Designing a minibinder against a mycobacterial HTH merR-type protein

The target is an HTH merR-type domain-containing protein from Mycobacterium.

Target sequence: MRISDLAKSLHLETHVLRHWEDVGLLHPSRSANGYRDYDSEQATRARIIAHCRQAGLSLPVIGALLDRRSPGRAEIIDAELHRLRARERRLRQTRLFLDHVVECRHSLMERCPSCNSYSQTR

Starting binder sequence: MTKEEKEKYRQQALDMLKELGKYADGIKDPENKKMFNRLVSGLQAFLKWLAVENIDEMDAEFLPAFIPYLLGRSREVIKKLEEENQ

Predicted starting complex, target first:
């Protein structure tokens, strides 16, 4: 499979696949004409990387997920988990605040004490 | 990420690798040695990824979060290694 066909199938630009190769995530062979050739294994890797990108994972994290022997794998994964847990806590606080604001019917400009209390404690 | 931010992070990682290196030959507890090796590998991986050109927004968010995590974990391990030698 040529780079243009793989990129089209994944809804990507070809420079994205070249970048993934440059950072060591893809290893296409070269055809007799010197063009990149993606076998079934490399096409499957590219599909997995694309799905992980859509899930919001960075390339360092994806590299750690794809190769159990990659340098720094455990620390990369642990750091990402730590970052994601912190983000979950922040999103929960925002949701609880908005749930209160909808029920309270006040705006922030109306100086509602209950809106302030919920934003600080929940 | 600016060139100035990249150089700051690079120097922080290199300084921590140098600091960890002071303990490399004296680690007695196998669990401490395991953690030491993981943090050295993590800092080296950080430096490798920091050197990548044309990182996108998603990757640029990970690296600034990764370095303080590594530095904090490395300080914890150094504290344990110092206690091991008392």
């Amino acid at each position: 499979m040529r780079i243009s066909d793989l990129a089209k199938s994944l809804h990507l630009e070809t420079h994205v696949l070249r970048h993934w190769e440059d950072v060591g995530l893809l290893h296409p062979s070269r055809s007799a004409n010197g063009y990149r050739d993606y076998d079934s294994e490399q096409a499957t890797r590219a599909r997995i990387i694309a799905h992980c990108r859509q899930a919001g994972l960075s390339l360092p994290v994806i590299g750690a997920l794809l190769d159990r022997r990659s340098p720094g794998r455990a620390e990369i994964i642990d750091a990402e988990l730590h970052r994601l847990r912190a983000r979950e806590r922040r999103l929960r606080q925002t949701r609880l605040f908005l749930d209160h604001v909808v029920e309270c019917r006040h705006s922030l400009m109306e100086r509602c004490p209950s809106c302030n209390s919920y934003s600080q404690t929940r | 990420m600016t060139k100035e931010e990249k150089e700051k992070y690079r120097q922080q990682a290199l300084d921590m690798l140098k600091e960890l290196g002071k303990y490399a030959d004296g680690i007695k507890d196998p669990e401490n040695k395991k953690m030491f090796n993981r943090l050295v590998s993590g800092l080296q991986a950080f430096l490798k990824w920091l050197a990548v050109e044309n990182i996108d927004e998603m990757d640029a968010e990970f690296l600034p979060a990764f370095i303080p995590y590594l530095l904090g974990r490395s300080r914890e391990v150094i504290k344990k290694l110092e206690e091991e030698n008392q």

Every structure and every shift in binding described here is a computational prediction, unconfirmed by measurement.

True or false: relative to the starting binder, our first template, the change R38→H would favor binding to the target.

Prediction: False; it would disfavor binding. In the binder's second helix, R38 rests against target A74 and E75 and forms salt bridges with target E75 and D78. Histidine, shorter and mostly uncharged, keeps only the packing against E75, and binder L39 loses its own contact there. The missing bridges probably explain the decline.

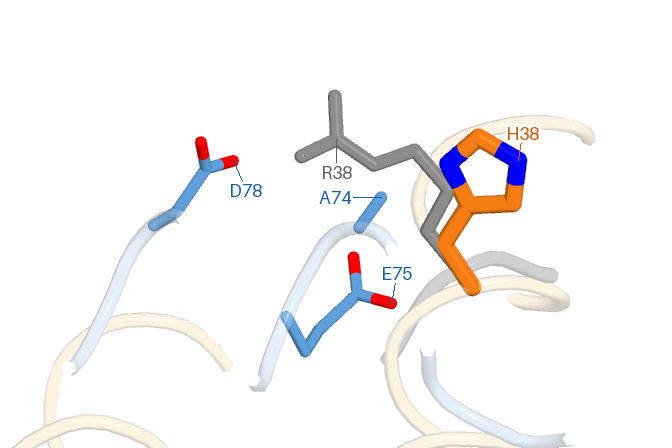
R38→H beside target A74, E75 and D78, with the old side chain gray, the new one orange and target residues blue. In every panel, a dashed line is a polar contact in that particular model; only those that persist from model to model count as bonds in the text.

If you don't mind my asking, do S41→D and A45→L together reduce how well the binder holds onto the target?

Prediction: Yes, the expected hold is greatly reduced. In the second helix, binder S41 hydrogen-bonds to the backbone of target G72; aspartate loses that bond and leans on target P71. Leucine presses against target G72 and I76, which alanine only grazes, while binder L70 loses touch with target E75. The lost bond, the added bulk or both could be responsible.

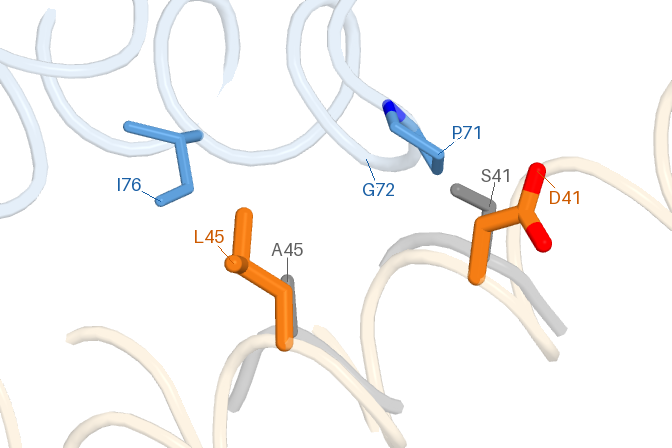
S41→D and A45→L with target P71, G72 and I76.

Does S41→H make this binder stickier to the target?

Prediction: No, it is modelled as less sticky. Histidine merely brushes target P71 and G72, and the hydrogen bond is gone again. Because this step alters position 41 alone, it suggests that a small hydroxyl side chain suits the backbone of this target loop.

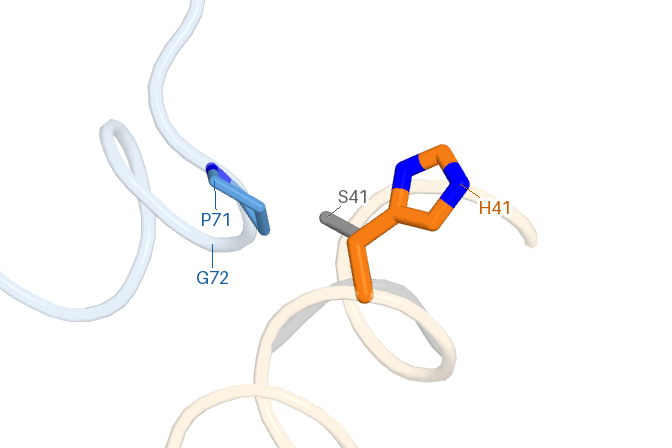
S41→H with target P71 and G72.

May I ask whether the R38→Y variant binds the target less or more avidly than the template?

Prediction: Far less avidly, as computed. The variant cannot be placed reliably on the target, so its contacts are unknown. Tyrosine lacks the charge that pairs binder R38 with target E75 and D78, and both replacements tried here point to a need for that charge.

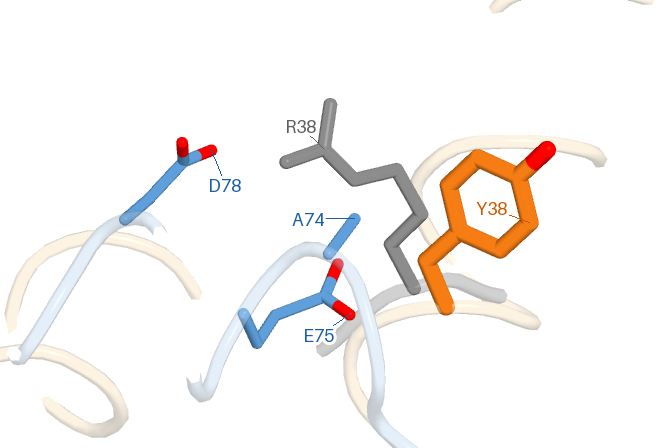
R38→Y with target A74, E75 and D78.

True or false: relative to the template, M58→T with F66→I would favor binding.

Prediction: False; the pair would disfavor it. Both side chains, in the binder's third helix, get smaller. Methionine spans target R53, G56, L57 and S58, whereas threonine reaches only S58. Phenylalanine covers target E75, I76 and A79, whereas isoleucine reaches only A79. Binder D59, F62 and L70 also shed contacts. Thinner packing is the likely cost, though neither change can be singled out.

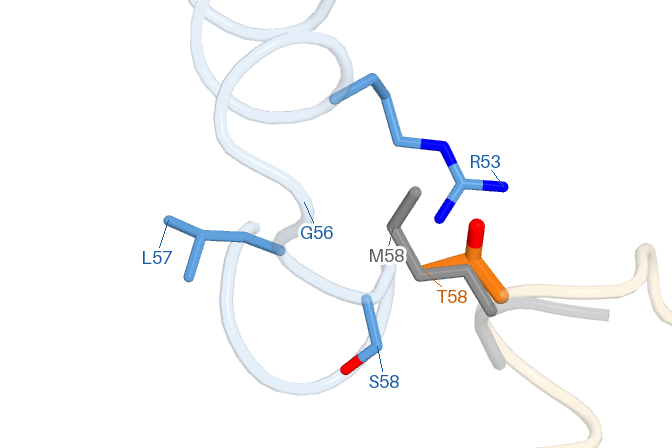
M58→T with target R53, G56, L57 and S58.

Forgive my asking, but does F62→H loosen the binder's hold on the target?

Prediction: Yes, the modelled hold is much looser. Binder F62, in the third helix, nestles among target S58, P60, V61, I76 and E80. Histidine touches just target S58 and R83, and the packing of binder M58 and F66 alters too. A smaller, polar ring seems a poor match for this largely nonpolar patch.

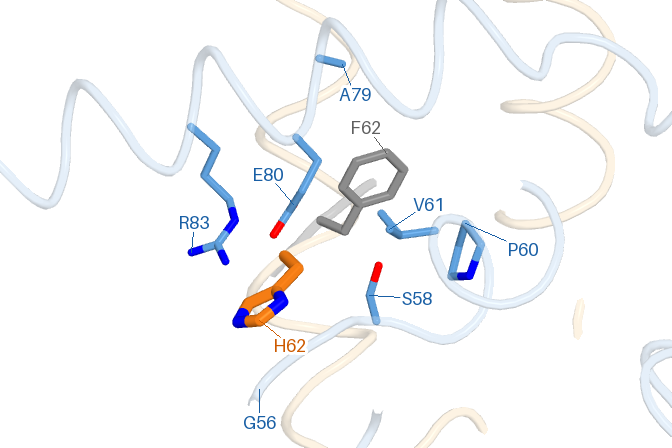
F62→H with target residues including S58, P60, V61, E80 and R83.

Do L39→I and L70→I make the binder stickier?

Prediction: No, it is expected to be less sticky. These leucines, in the binder's second and third helices, both lie against target E75, as do the isoleucines. Binder R38, however, stops packing against E75. Branching next to the backbone may disturb the local fit or the helices, but the contacts offer only a partial explanation.

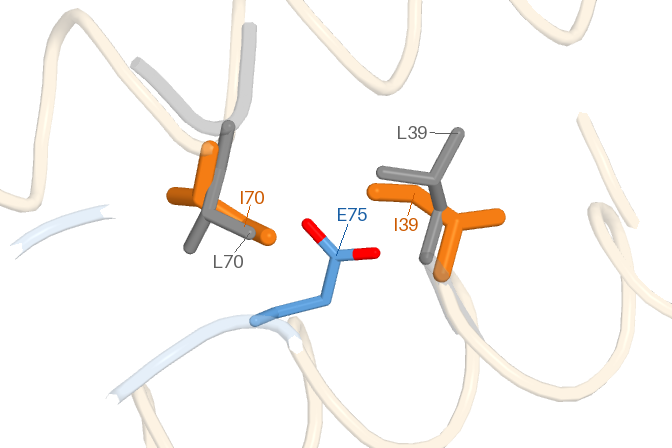
L39→I and L70→I with target E75.

Could you tell me whether the variant with A65→D and Y69→F binds less or more avidly than the template?

Prediction: More avidly, as modelled. Both positions are in the third helix. Aspartate keeps alanine's contact with target R83 and adds a salt bridge to it, while phenylalanine lies against target D78, A79 and H82 just as tyrosine does. Binder F62 now reaches target R83, and binder R73 gains a salt bridge to target D78. The new charge pairs plausibly help, although this step isolates neither change. Both enter the template.

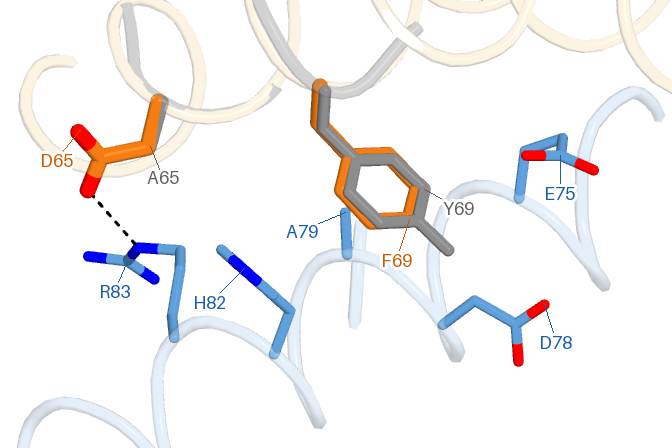
A65→D and Y69→F with target E75, D78, A79, H82 and R83.

True or false: relative to this updated template, E19→K would favor binding.

Prediction: False; binding would be essentially unaffected. Position 19 lies in the binder's first helix, where neither glutamate nor lysine makes lasting contact with the target. That is presumably why reversing the charge matters so little. The template keeps E19.

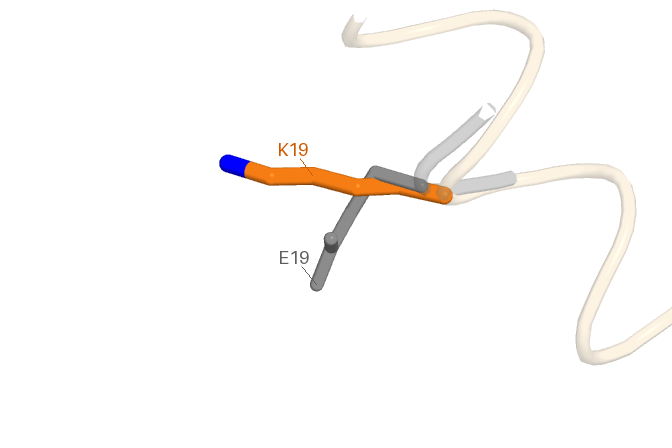
E19→K, with no target residue close enough to draw.

I hope you don't mind my asking, but does P64→E reduce the binder's hold?

Prediction: No, the computed hold becomes firmer. Neither residue engages the target steadily, so contacts do not explain the gain. Position 64 is within the binder's third helix, and proline cannot donate a helical backbone hydrogen bond, so replacing it may steady the helix that carries much of the interface. E64 joins the template.

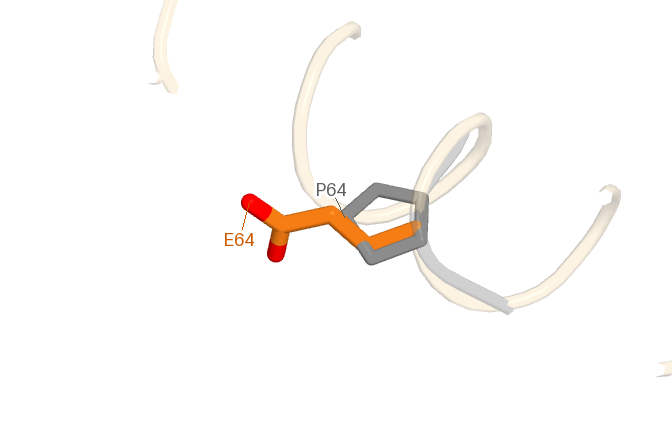
P64→E, with no target residue near enough to show.

Do E61→K and F69→L make the binder stickier to the target?

Prediction: No, it is modelled as about equally sticky. In the third helix, position 61 only skims target R83, whichever charge it carries. Leucine at 69 gives up target D78 but stays against target A79 and H82, which may be packing enough. Neither change is kept.

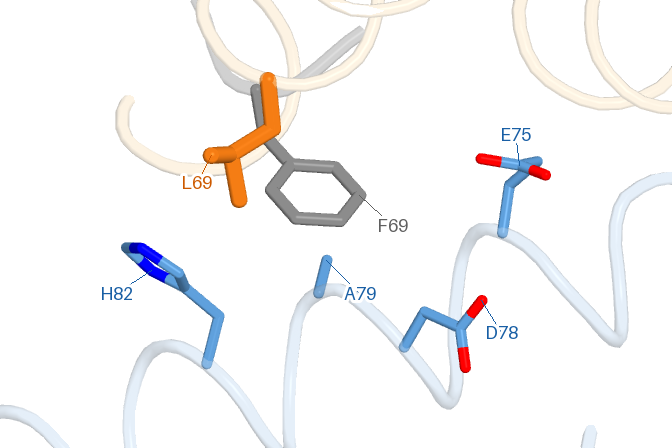
F69→L with target E75, D78, A79 and H82.

May I ask whether the variant with D59→R and F66→Y binds less or more avidly than the template?

Prediction: Much less avidly, as computed. Binder D59, early in the third helix, forms a salt bridge with target R53, touches target S58 and L59, and hydrogen-bonds to the L59 backbone. Binder F66 covers target E75, I76 and A79. Neither replacement keeps a stable contact, the binder shifts on the target, and its R38, L39 and V52 lose contacts too. Arginine may be repelled by target R53, and tyrosine's hydroxyl may be hard to bury.

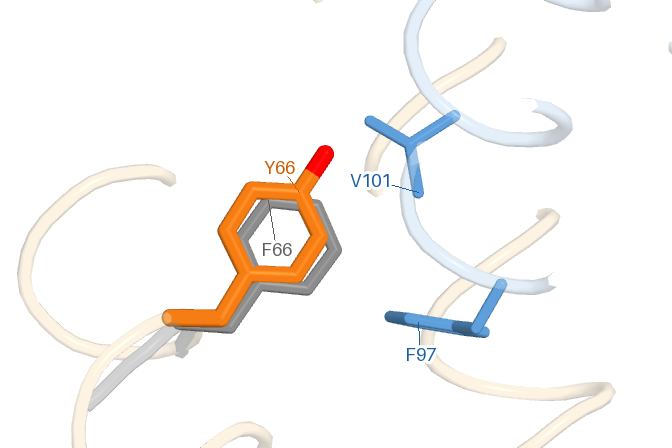
F66→Y with target F97 and V101, the template laid onto the variant's pose.

True or false: D59→N with L63→I would favor binding relative to the template.

Prediction: False; together they would disfavor it. Asparagine retains the bond to the backbone of target L59, but loses target S58 and offers target R53 a hydrogen bond in place of a salt bridge. A helical turn away, isoleucine loses leucine's faint touch on target P60. Binder R73 gains packing against target D78, apparently too little to compensate. The lost charge is a reasonable suspect, though it is not tested alone.

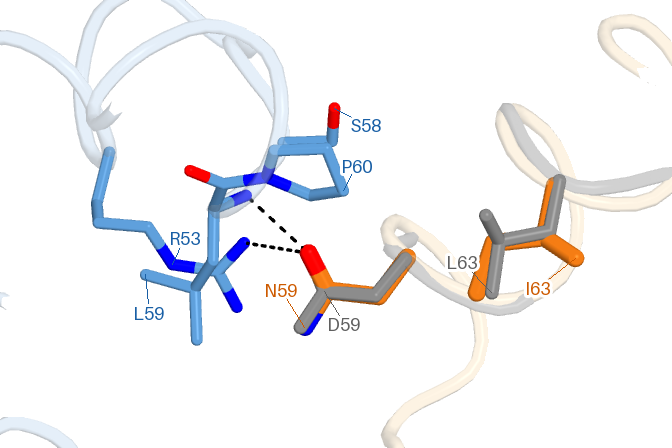
D59→N and L63→I with target R53, S58, L59 and P60.

If I may ask, do L63→A and F66→R weaken the binder's hold on the target?

Prediction: Yes, the expected hold is far weaker. No trustworthy bound arrangement emerges, so only the old contacts can guide us. Binder L63 hardly meets target P60, while binder F66 sits against target E75 and the nonpolar I76 and A79. Burying a charge there could be costly even with E75 nearby, and alanine might also weaken the binder's own packing.

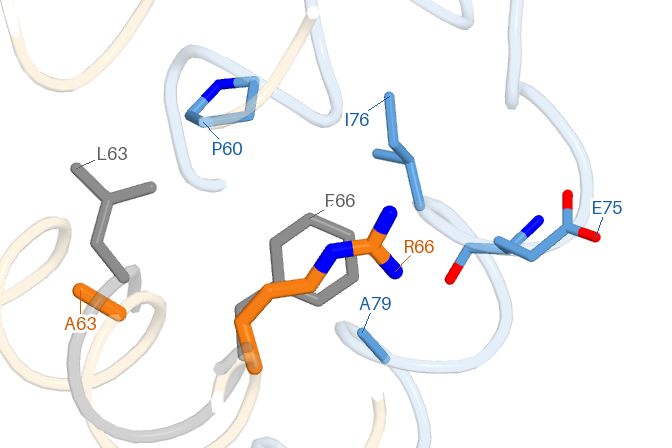
L63→A and F66→R with target P60, E75, I76 and A79.

Does A45→G make this binder stickier?

Prediction: No, its computed stickiness is about the same. Binder A45, in the second helix, lightly touches target P71, G72 and I76. Glycine no longer reaches I76, while binder S41 gains a backbone-to-backbone hydrogen bond with target G72. These small effects may cancel. The template keeps A45.

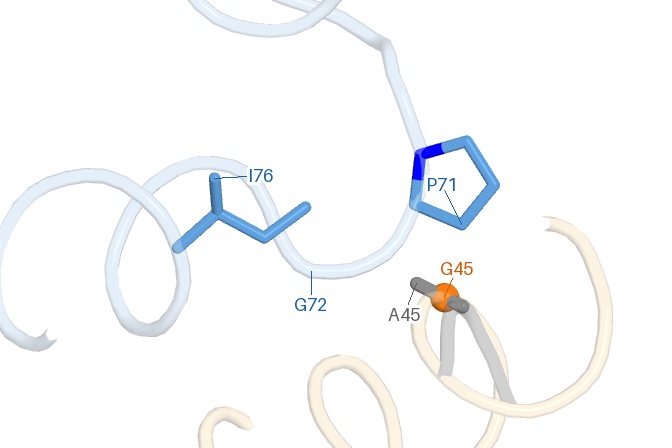
A45→G with target P71, G72 and I76.

Would you say the F62→D variant binds less or more avidly than the template?

Prediction: Far less avidly, as modelled. The template's F62 contacts target S58, P60, V61, I76, A79, E80 and R83. Aspartate packs against S58 alone, hydrogen-bonding to it, and brings a negative charge close to target E80. Binder M58 also lets go of target L57 and S58. As with histidine, lost nonpolar packing is the probable cause, here compounded by repulsion.

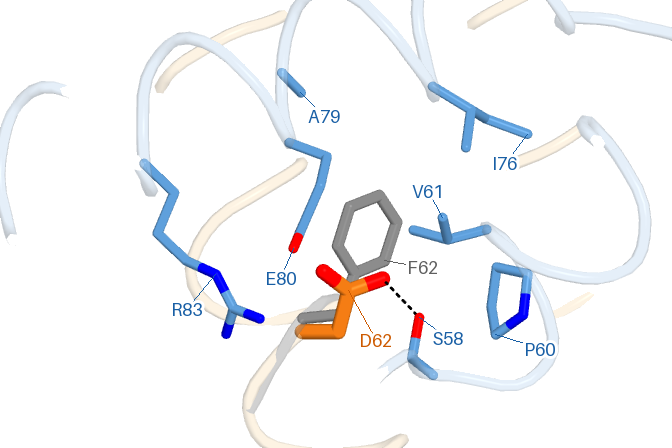
F62→D with target S58, P60, V61, I76, A79, E80 and R83.

True or false: relative to the template, N54→E with F69→L would favor binding.

Prediction: False; binding would stay about the same. Position 54, in a binder loop, only grazes target H19 before and after. Leucine at 69 again keeps target A79 and H82 while losing D78. Binder R38 and L39 lose their packing against target A74 and E75, respectively, with little apparent cost. The ring at 69 looks dispensable, but the template stays as it is.

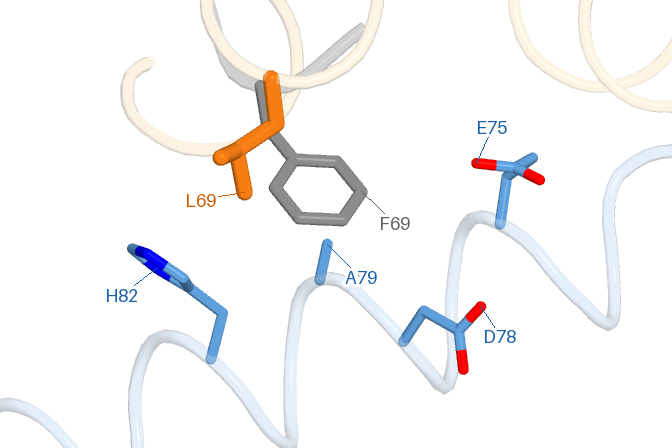
F69→L with target E75, D78, A79 and H82.

Pardon the question, but do E61→D and F62→E reduce how well the binder holds on?

Prediction: Yes, the computed hold drops sharply. Aspartate at 61 loses a marginal contact with target R83. Glutamate at 62 touches target S58 and R83, even forming a salt bridge with the latter, but abandons the nonpolar patch and sits near the like charge of target E80. Binder M58 also loses target L57. Given the earlier single changes at 62, losing phenylalanine is probably the main cause.

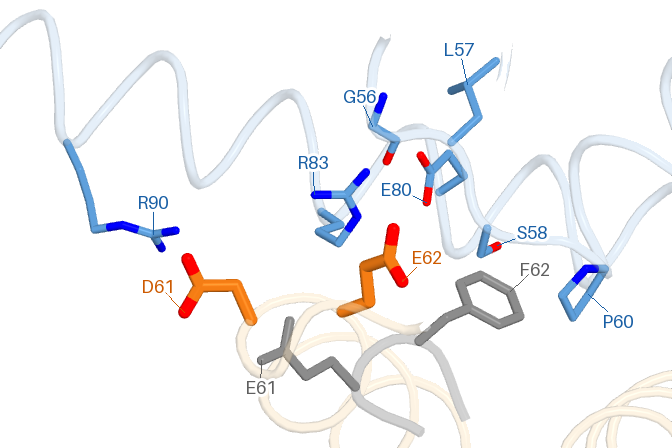
E61→D and F62→E with target residues including S58, P60, E80 and R83.

The best design overall carries P64→E, A65→D and Y69→F. It is predicted to bind far better than the starting binder, and its interface is modelled with confidence.

Final binder sequence: MTKEEKEKYRQQALDMLKELGKYADGIKDPENKKMFNRLVSGLQAFLKWLAVENIDEMDAEFLEDFIPFLLGRSREVIKKLEEENQ

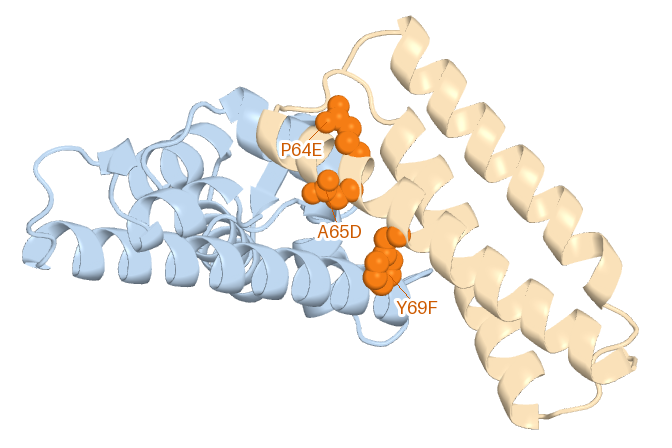
The whole final complex, with the target pale blue, the binder pale orange and the side chains that differ from the start as orange spheres.

The predictions favor a nonpolar center on the binder's third helix. The clearest case is F62, set against target P60, V61 and I76. Binder M58 and F66 appear to extend that packing, though they are changed only in pairs, and either phenylalanine or leucine serves at 69. Binder W49, against target V23, L59 and P60, adds packing whose importance is untested.

Around that center, they favor matched charges: binder R38 and R73 facing target E75 and D78, binder D56 and D59 facing target R53, and binder D65 facing target R83. Of these, only R38 is tested alone. They also favor serine at binder position 41 for the backbone of target G72, a small residue at 45, and glutamate over proline at 64. The things to avoid are polar or charged replacements at binder position 62 and probably 66, loss of the positive charge at 38, and probably loss or reversal of the negative charge at 59.